Biochemist: The target is a serine acetyltransferase from Eubacteriales, possibly just one domain of it: MQSSKTWKYTDKSGGGLTIYHGHGTVVNLYKAGKNLSVYQGVTIGNKGNGSRSEITPTIGDNVSICANATVIGGIKIGNNVVIGAGSVVTKDVPDNCVAYGNPAVLKKR

The starting binder is an antibody Fv: VH: EVQLVESGGGLVQPKGSLKLSCATSGFTFSDYYMHWVRQAPGKDLEWVARINSKASGSATYYAASVKDRITISRDDSQSMLYLEMNSLRSEDTAMYYCVRDGSGSFSGYFEFWGQGTTLTVSS VL: EIQMTQTTSSLSASLGDRVTISCRASQDIFYFLNWYQQQPDGAVKLLIYYADDLASGVPSRFSGSGSGTDYSLTITNLEQEDIATYFCQQGGVTGYTFGGGTKLEIK

In silico complex, binder last:
């Protein structure tokens, strides 16, 4: 839907983050790689107590987080991953996977 | 065993109002996101509205073409889905389908469809 | 909005044939492509979800394939009950959009 790059106010960076925003998206991540695409209504956020690295997602390269998806906790999202619309991801996602559903299930790309 | 039965369609004058109903059975209604999808005569299927499950706060979402004129709602105690339509226009003439989102989660596909009920807005 | 295009609006085939129906998305939809069958009386049912997963109760002569922007539905050993209109749809990225449909008719 929205494909244009939007301005991002990041609270974290290590690696060439690119973010596309729509209405209602909240991004609180520890670290992200290159070519992160985030659609509208997405929640990326922390879960629990601890340091930011322990409670906030780390995301790799070439990841798309589709509309209204939720990615929470100190989990690791690998490279070349797609999080399908409306999915709830609370566990690590390996490289080259599509995650969908609540709870999210994985399909190799 | 999953059944979705729409009712409440009919002939309505322009600017009129109508409330469609969908009686559901064969599944735990409150666990599912529900949708309305319509098809005008000779046209493509068009998504109209979604209401999330009870656990997801029954949040509602609408296609831009119908926003502010249509209200989707649910009664989880009676396993009923509703679509209230106001300020009806000729372009609202269509077959309206009650639709259940995919099983076990928010999915992005439409797993079960009712037989549909026809709304005709006289020209 | 993601556009879904089925360039073939009508397709003629004989019973027993193998037919393939194509669908193209305006952007990568990451296998989130679903297929539906609409009978002449208007009844609709899900056939394939997420590109290649067969819905419950659907005969194995239906299959789906594709990736990126290009997807296909294949029906083998065509039967009378398969005479219908077939729609593709996406809802896994943003929004919910349908293709224009492909009507399958008997030669």
């Amino acid at each position: 839907m929205q494909s244009s790059k939007t301005w991002k106010y990041t609270d974290k960076s290590g690696g060439g983050l690119t973010i596309y925003h729509g209405h209602g998206t909240v991004v609180n991540l520890y670290k992200a790689g290159k070519n992160l695409s985030v659609y509208q209504g997405v929640t990326i956020g922390n879960k629990g107590n601890g340091s930011r690295s322990e409670i906030t997602p780390t995301i790799g390269d070439n990841v798309s987080i589709c509309a209204n998806a939720t990615v929470i906790g100190g989990i690791k999202i690998g490279n070349n991953v797609v999080i399908g619309a409306g999915s709830v991801v609370t566990k690590d996602v390996p490289d080259n996977c599509v995650a969908y559903g609540n709870p999210a299930v994985l399909k190799k790309r | 065993e999953v059944q979705l039965v729409e009712s409440g369609g009919g002939l309505v004058q322009p600017k009129g109002s109508l409330k469609l109903s969908c009686a559901t059975s064969g599944f735990t209604f409150s666990d599912y996101y529900m949708h309305w999808v319509r098809q005008a005569p000779g046209k493509d299927l068009e998504w109209v509205a979604r209401i999330n499950s009870k656990a997801s706060g029954s949040a509602t979402y609408y296609a831009a073409s119908v926003k502010d004129r249509i209200t989707i709602s649910r009664d989880d105690s009676q396993s009923m889905l509703y679509l209230e339509m106001n300020s009806l226009r000729s372009e609202d003439t269509a077959m309206y389908y009650c639709v259940r989102d995919g099983s076990g989660s928010f999915s992005g596909y439409f797993e079960f469809w009712g037989q549909g009920t026809t709304l005709t807005v006289s020209s | 909005e993601i556009q879904m295009t089925q360039t073939t609006s009508s397709l003629s085939a004989s019973l027993g044939d193998r037919v393939t129906i194509s669908c193209r998305a305006s952007q990568d939809i990451f296998y989130f492509l679903n297929w539906y069958q609409q009978q002449p009386d208007g009844a609709v049912k899900l056939l394939i979800y997420y590109a290649d997963d067969l819905a419950s109760g659907v005969p194995s002569r239906f299959s789906g394939s594709g990736s990126g922007t290009d997807y296909s539905l294949t029906i083998t050993n065509l039967e009378q009950e398969d005479i219908a209109t077939y729609f593709c749809q996406q809802g896994g990225v943003t929004g919910y959009t349908f293709g224009g449909g492909t009507k399958l008719e008997i030669k």

How does it sit?

Structural biologist: Mostly on its light chain. Numbering each chain sequentially, CDR-L1 rests against target Ser64, Cys66, Val82, Val98 and Tyr100, and CDR-L2 reaches Lys107. CDR-L3 hydrogen-bonds to the target loops at Gln40, Ala67 and Ala85, while heavy-chain CDR-H3 touches Ala85 and Gly86. Every structure and binding outcome here is computed, and none is measured.

Biochemist: Light-chain Val93, in CDR-L3, packs against target Tyr39 and Cys66 and makes a backbone hydrogen bond with Ala67. How would you rate V93L?

Structural biologist: Very harmful, the prediction says. The complex can no longer be placed reliably. Leucine reaches farther than valine and may crowd this spot.

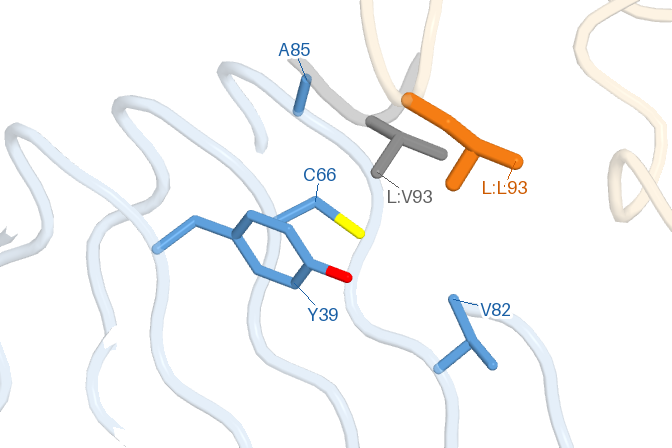
Light-chain V93L near target Tyr39, Cys66, Val82 and Ala85, with the old side chain gray, the new one orange and target residues blue. The close-ups each come from a single predicted structure, whose polar contacts are dashed; a bond that most other predictions lack is treated as absent in the text.

Biochemist: Light-chain Asp53, in CDR-L2, forms a salt bridge with target Lys107. Does D53Y strengthen, weaken or preserve binding?

Structural biologist: Preserves it, by this estimate. Tyrosine only grazes Lys107, but light-chain Asp52 also pairs with that lysine in the parent sequence and may cushion the loss. With no gain, Asp53 stays.

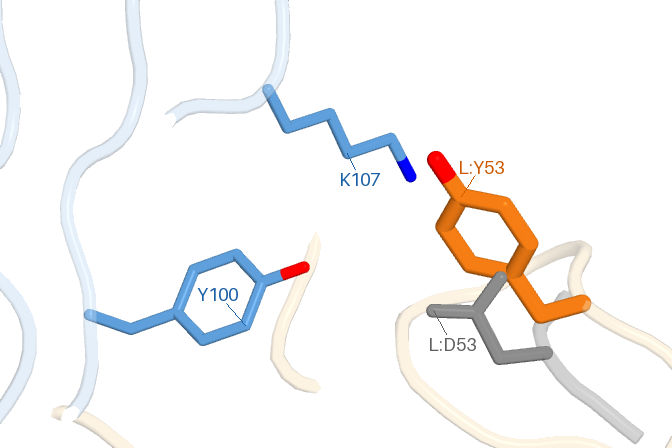
Light-chain D53Y beside target Tyr100 and Lys107.

Biochemist: Does light-chain V93I, at the contact with target Tyr39 and Cys66, reduce binding?

Structural biologist: Yes, it is predicted to, and no dependable pose emerges. Isoleucine keeps valine's branching, so even an extra methylene seems hard to accommodate.

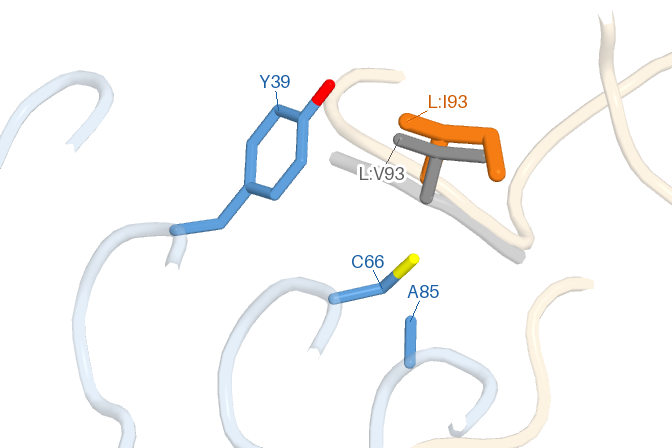
Light-chain V93I with target Tyr39, Cys66 and Ala85.

Biochemist: Light-chain Phe30, in CDR-L1, lies against target Ser64, Cys66 and Val82. Rate F30I.

Structural biologist: Severely harmful, most likely, and the modelled docking becomes uncertain. Isoleucine is hydrophobic too, but may not cover those small side chains as a flat ring does.

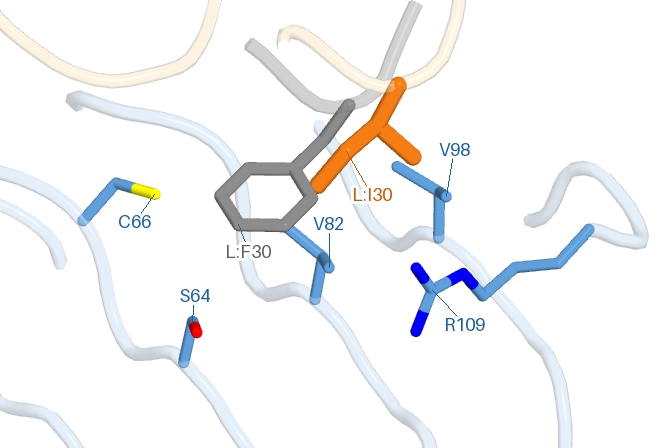
Light-chain F30I with target Ser64, Cys66 and Val82.

Biochemist: What is your best estimate for light-chain F30W, on that same patch?

Structural biologist: It weakens binding, by this estimate, though less than isoleucine does. The pose is again unresolved. Staying aromatic may help, but the indole is probably too bulky.

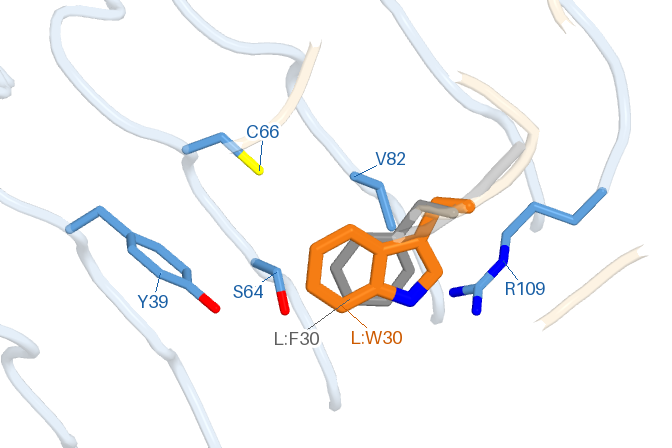
Light-chain F30W with target Tyr39, Ser64, Cys66 and Val82.

Biochemist: Does replacing that ring with valine, light-chain F30V, reduce binding?

Structural biologist: Yes, sharply in the prediction, with no trustworthy arrangement of the complex. Valine presumably falls short of spanning the patch. Phe30 stays.

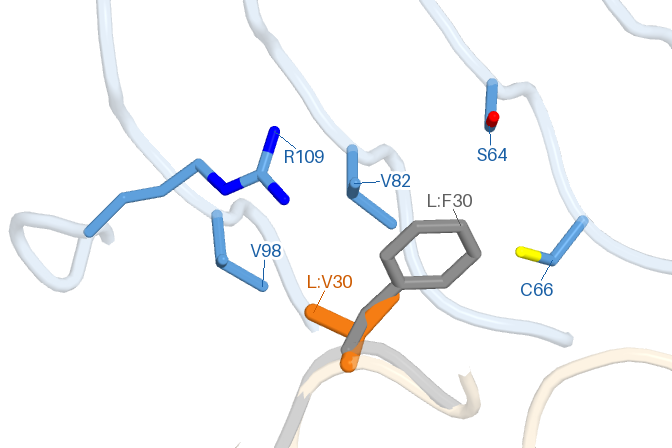
Light-chain F30V with target Ser64, Cys66 and Val82.

Biochemist: Light-chain Gly91, in CDR-L3, only brushes target Ala85. How does G91P rate?

Structural biologist: Very harmful, most likely, and the model finds no convincing fit. So light a contact can't explain that. Proline restricts the backbone and may distort the stretch where light-chain Gly92 and Val93 hydrogen-bond to the target.

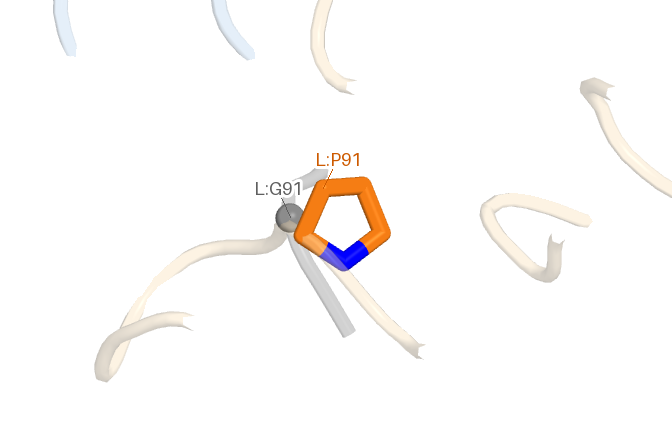
Light-chain G91P, with no target residue close enough to be drawn.

Biochemist: Light-chain V93Y puts a ring where valine meets target Tyr39 and Cys66. Stronger, weaker or unchanged?

Structural biologist: Much weaker, by this estimate. The binder's position is left in doubt, plausibly because the ring has no room while the backbone stays close to target Ala67.

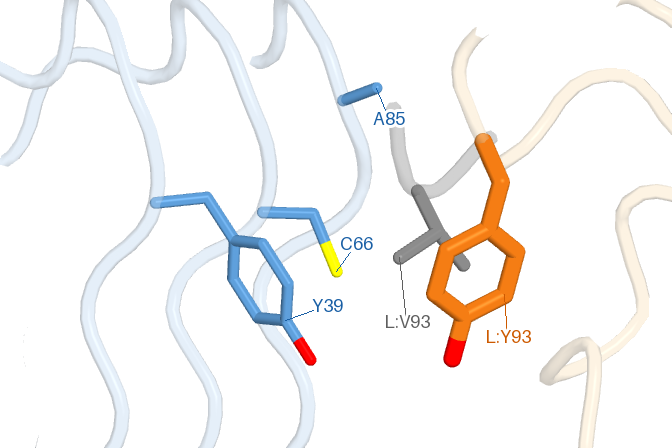
Light-chain V93Y with target Tyr39, Cys66 and Ala85.

Biochemist: Heavy-chain Phe106, in CDR-H3, rests on target Ala85 and Gly86. Does F106P reduce binding?

Structural biologist: No, it increases predicted binding and enters the parent sequence. Proline keeps the Gly86 contact and gives up Ala85. Its compact ring may suit a surface that is mostly backbone, and it may steady CDR-H3.

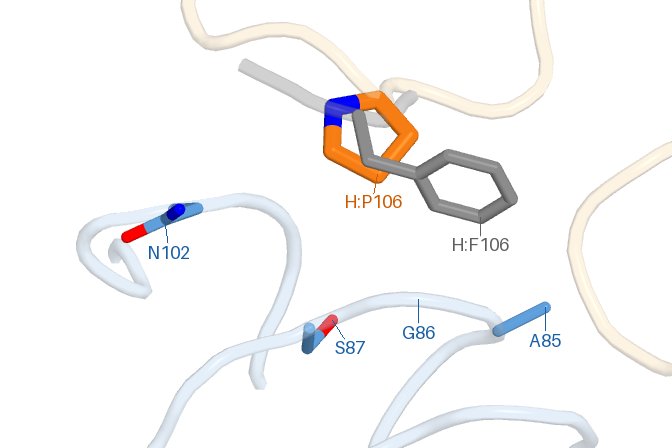
Heavy-chain F106P with target Ala85, Gly86, Ser87 and Asn102.

Biochemist: In this new parent sequence, light-chain Val93 still meets target Tyr39, Cys66 and Ala67. Rate V93I here.

Structural biologist: Harmful, the prediction says. Isoleucine keeps valine's packing and backbone hydrogen bond, but light-chain Phe30 loses target Ser64 and Cys66. The extra bulk apparently displaces a neighbor that shares Cys66.

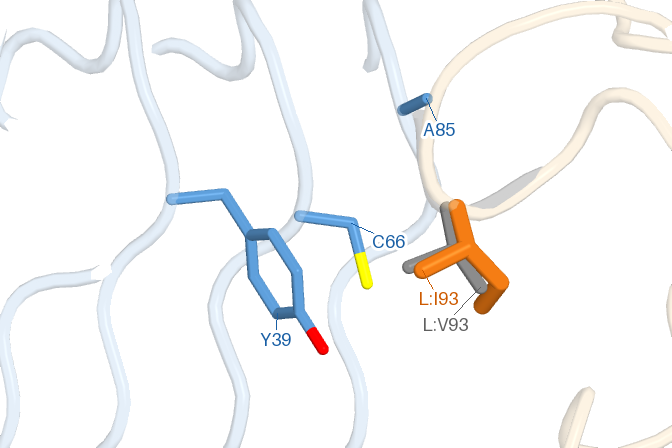
Light-chain V93I with target Tyr39, Cys66 and Ala85.

Biochemist: And your estimate for light-chain V93S, a small polar residue against target Tyr39 and Cys66?

Structural biologist: It greatly weakens binding, by this estimate, and leaves no reliable pose. Serine probably supplies too little nonpolar surface, so the site seems to need filling as well as a limit on size.

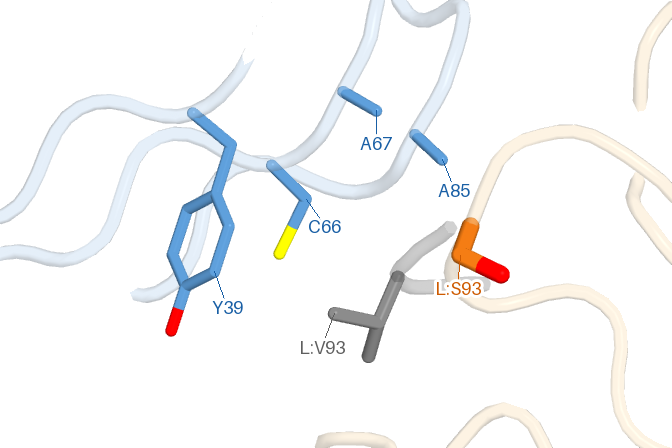
Light-chain V93S with target Tyr39, Cys66, Ala67 and Ala85.

Biochemist: Heavy-chain Gly104, in CDR-H3, now makes a backbone hydrogen bond with target Asn102. Does G104S reduce binding?

Structural biologist: No, predicted binding rises, and the change is carried forward. Serine packs against target Tyr100 in place of that bond, while light-chain Thr94 stops packing on Tyr39. A small side chain may fill space that glycine leaves empty, though the contacts alone don't establish why this trade pays.

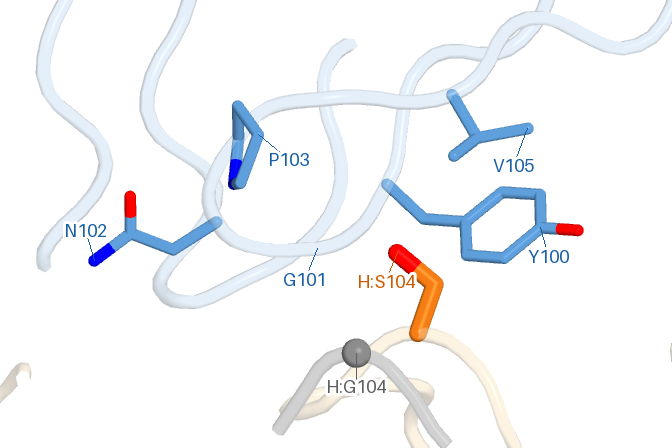
Heavy-chain G104S with target Tyr100, Gly101, Asn102 and Pro103.

Biochemist: Light-chain Asp52, in CDR-L2, now has a salt bridge with target Arg109. Rate D52G.

Structural biologist: Harmful, most likely. Glycine makes no lasting contact in the model. Removing the carboxylate presumably costs the attraction to this basic end of the target.

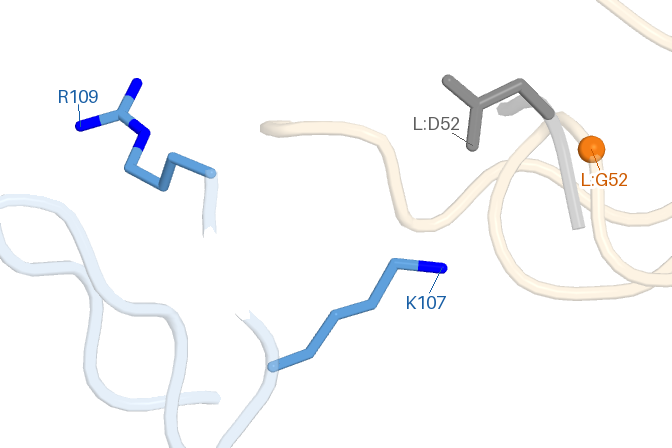
Light-chain D52G with target Lys107 and Arg109.

Biochemist: Light-chain Phe32, in CDR-L1, covers target Val82, Gly84 and Val98. Would F32S strengthen, weaken or preserve binding?

Structural biologist: Weaken it greatly, by this estimate. Serine has no stable hold on the target, and light-chain Phe30 loses Cys66 too. The ring likely buries this hydrophobic patch and supports its neighbor.

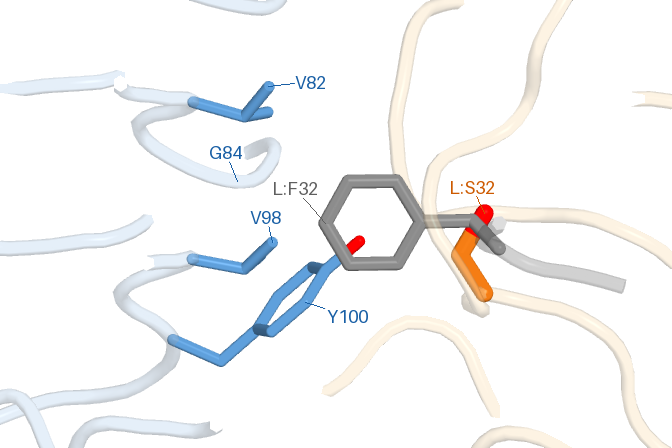
Light-chain F32S with target Val82, Gly84, Val98 and Tyr100.

Biochemist: With both heavy-chain changes present, does light-chain V93I, against target Tyr39 and Cys66, reduce binding?

Structural biologist: Yes, and the predicted loss is large. Isoleucine keeps the local contacts, and light-chain Thr94 regains target Tyr39. But light-chain Phe30 loses Cys66, Phe32 loses Val82, and Asp52 loses its salt bridge with Arg109. A little crowding seems to shift the light chain well beyond the changed site.

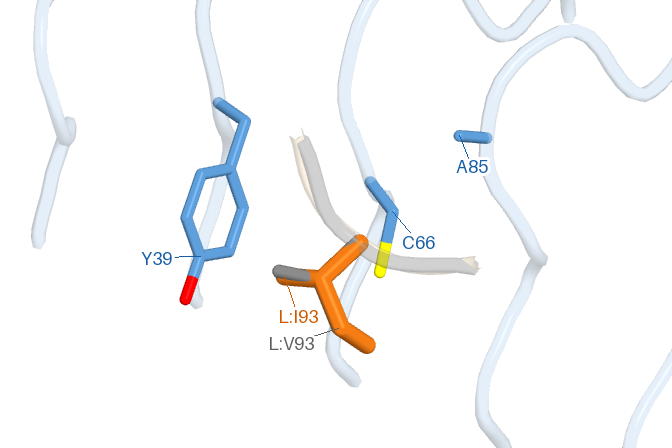
Light-chain V93I with target Tyr39, Cys66 and Ala85.

Biochemist: Light-chain Thr94, in CDR-L3, hydrogen-bonds to target Gln40. How do you rate T94L?

Structural biologist: Harmful, according to the prediction. Leucine packs against Gln40 but has no hydroxyl, and nonpolar contact is probably a poor substitute beside that amide.

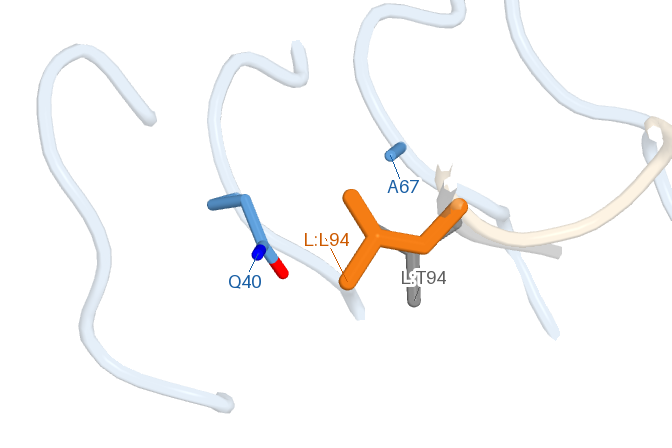
Light-chain T94L with target Gln40 and Ala67.

Biochemist: Light-chain Asp53 still pairs with target Lys107. What is your estimate for D53Y in the current parent sequence?

Structural biologist: It weakens binding, by this estimate. Tyrosine packs along Lys107 without balancing its charge. Light-chain Asp52 pairs with Arg109 in this parent sequence, so it may no longer cover the loss, which would explain why the change was neutral earlier.

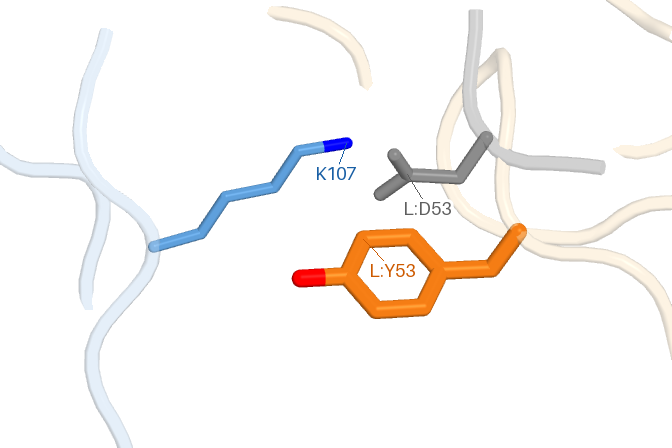
Light-chain D53Y beside target Lys107.

Biochemist: Light-chain Tyr50, in CDR-L2, packs against target Tyr100. Does Y50S reduce binding?

Structural biologist: No, it increases predicted binding and is kept. Serine only skims target Tyr100, Lys107 and Arg109, and light-chain Phe32 loses Val82. However, heavy-chain Ser107 now packs on Tyr100, and heavy-chain Ser104 hydrogen-bonds to the backbone of target Asn102 and Pro103. Removing the ring may let CDR-H3 settle closer.

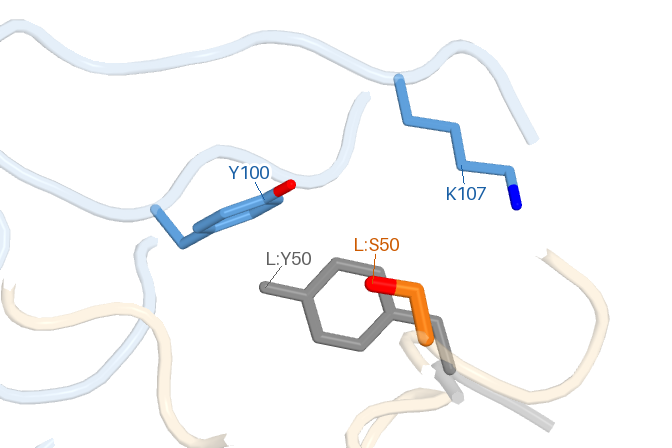
Light-chain Y50S with target Tyr100 and Lys107.

Biochemist: Which design comes out best overall?

Structural biologist: The one with heavy-chain G104S/F106P and light-chain Y50S: VH: EVQLVESGGGLVQPKGSLKLSCATSGFTFSDYYMHWVRQAPGKDLEWVARINSKASGSATYYAASVKDRITISRDDSQSMLYLEMNSLRSEDTAMYYCVRDGSSSPSGYFEFWGQGTTLTVSS VL: EIQMTQTTSSLSASLGDRVTISCRASQDIFYFLNWYQQQPDGAVKLLIYSADDLASGVPSRFSGSGSGTDYSLTITNLEQEDIATYFCQQGGVTGYTFGGGTKLEIK

It is predicted to bind far better than the start, although its modelled interface is only moderately confident.

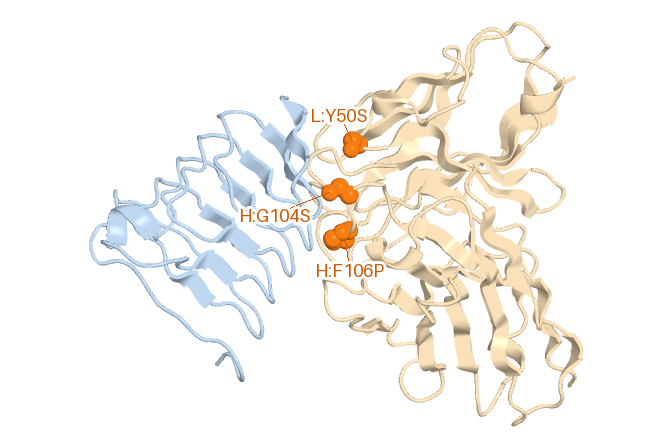
The whole final complex, with the target pale blue, the binder pale orange and side chains that differ from the start as orange spheres.

Biochemist: So what does this target want from a binder?

Structural biologist: The predictions favor a closely fitted light-chain core. Phe30 covers target Ser64, Cys66 and Val82, and Phe32 covers Gly84, Val98 and Tyr100. Val93 fits against Tyr39 and Cys66, where both larger residues and serine fare worse. Glycine at light-chain 91 likely helps preserve the CDR-L3 backbone bonds to target Ala67 and Ala85.

Around that core, they favor a hydrogen-bonding side chain at light-chain 94 for target Gln40, and acidic ones at 52 and 53 for Lys107 and Arg109, though the need at 53 depends on context. Near target Gly86 and the stretch from Tyr100 to Pro103, they favor compact residues: heavy-chain Pro106 and Ser104, with light-chain Ser50 apparently leaving them room.

They argue against resizing light-chain 30 or 93, stripping the ring from 32, putting proline at 91, or giving up polar pairings for nonpolar contact.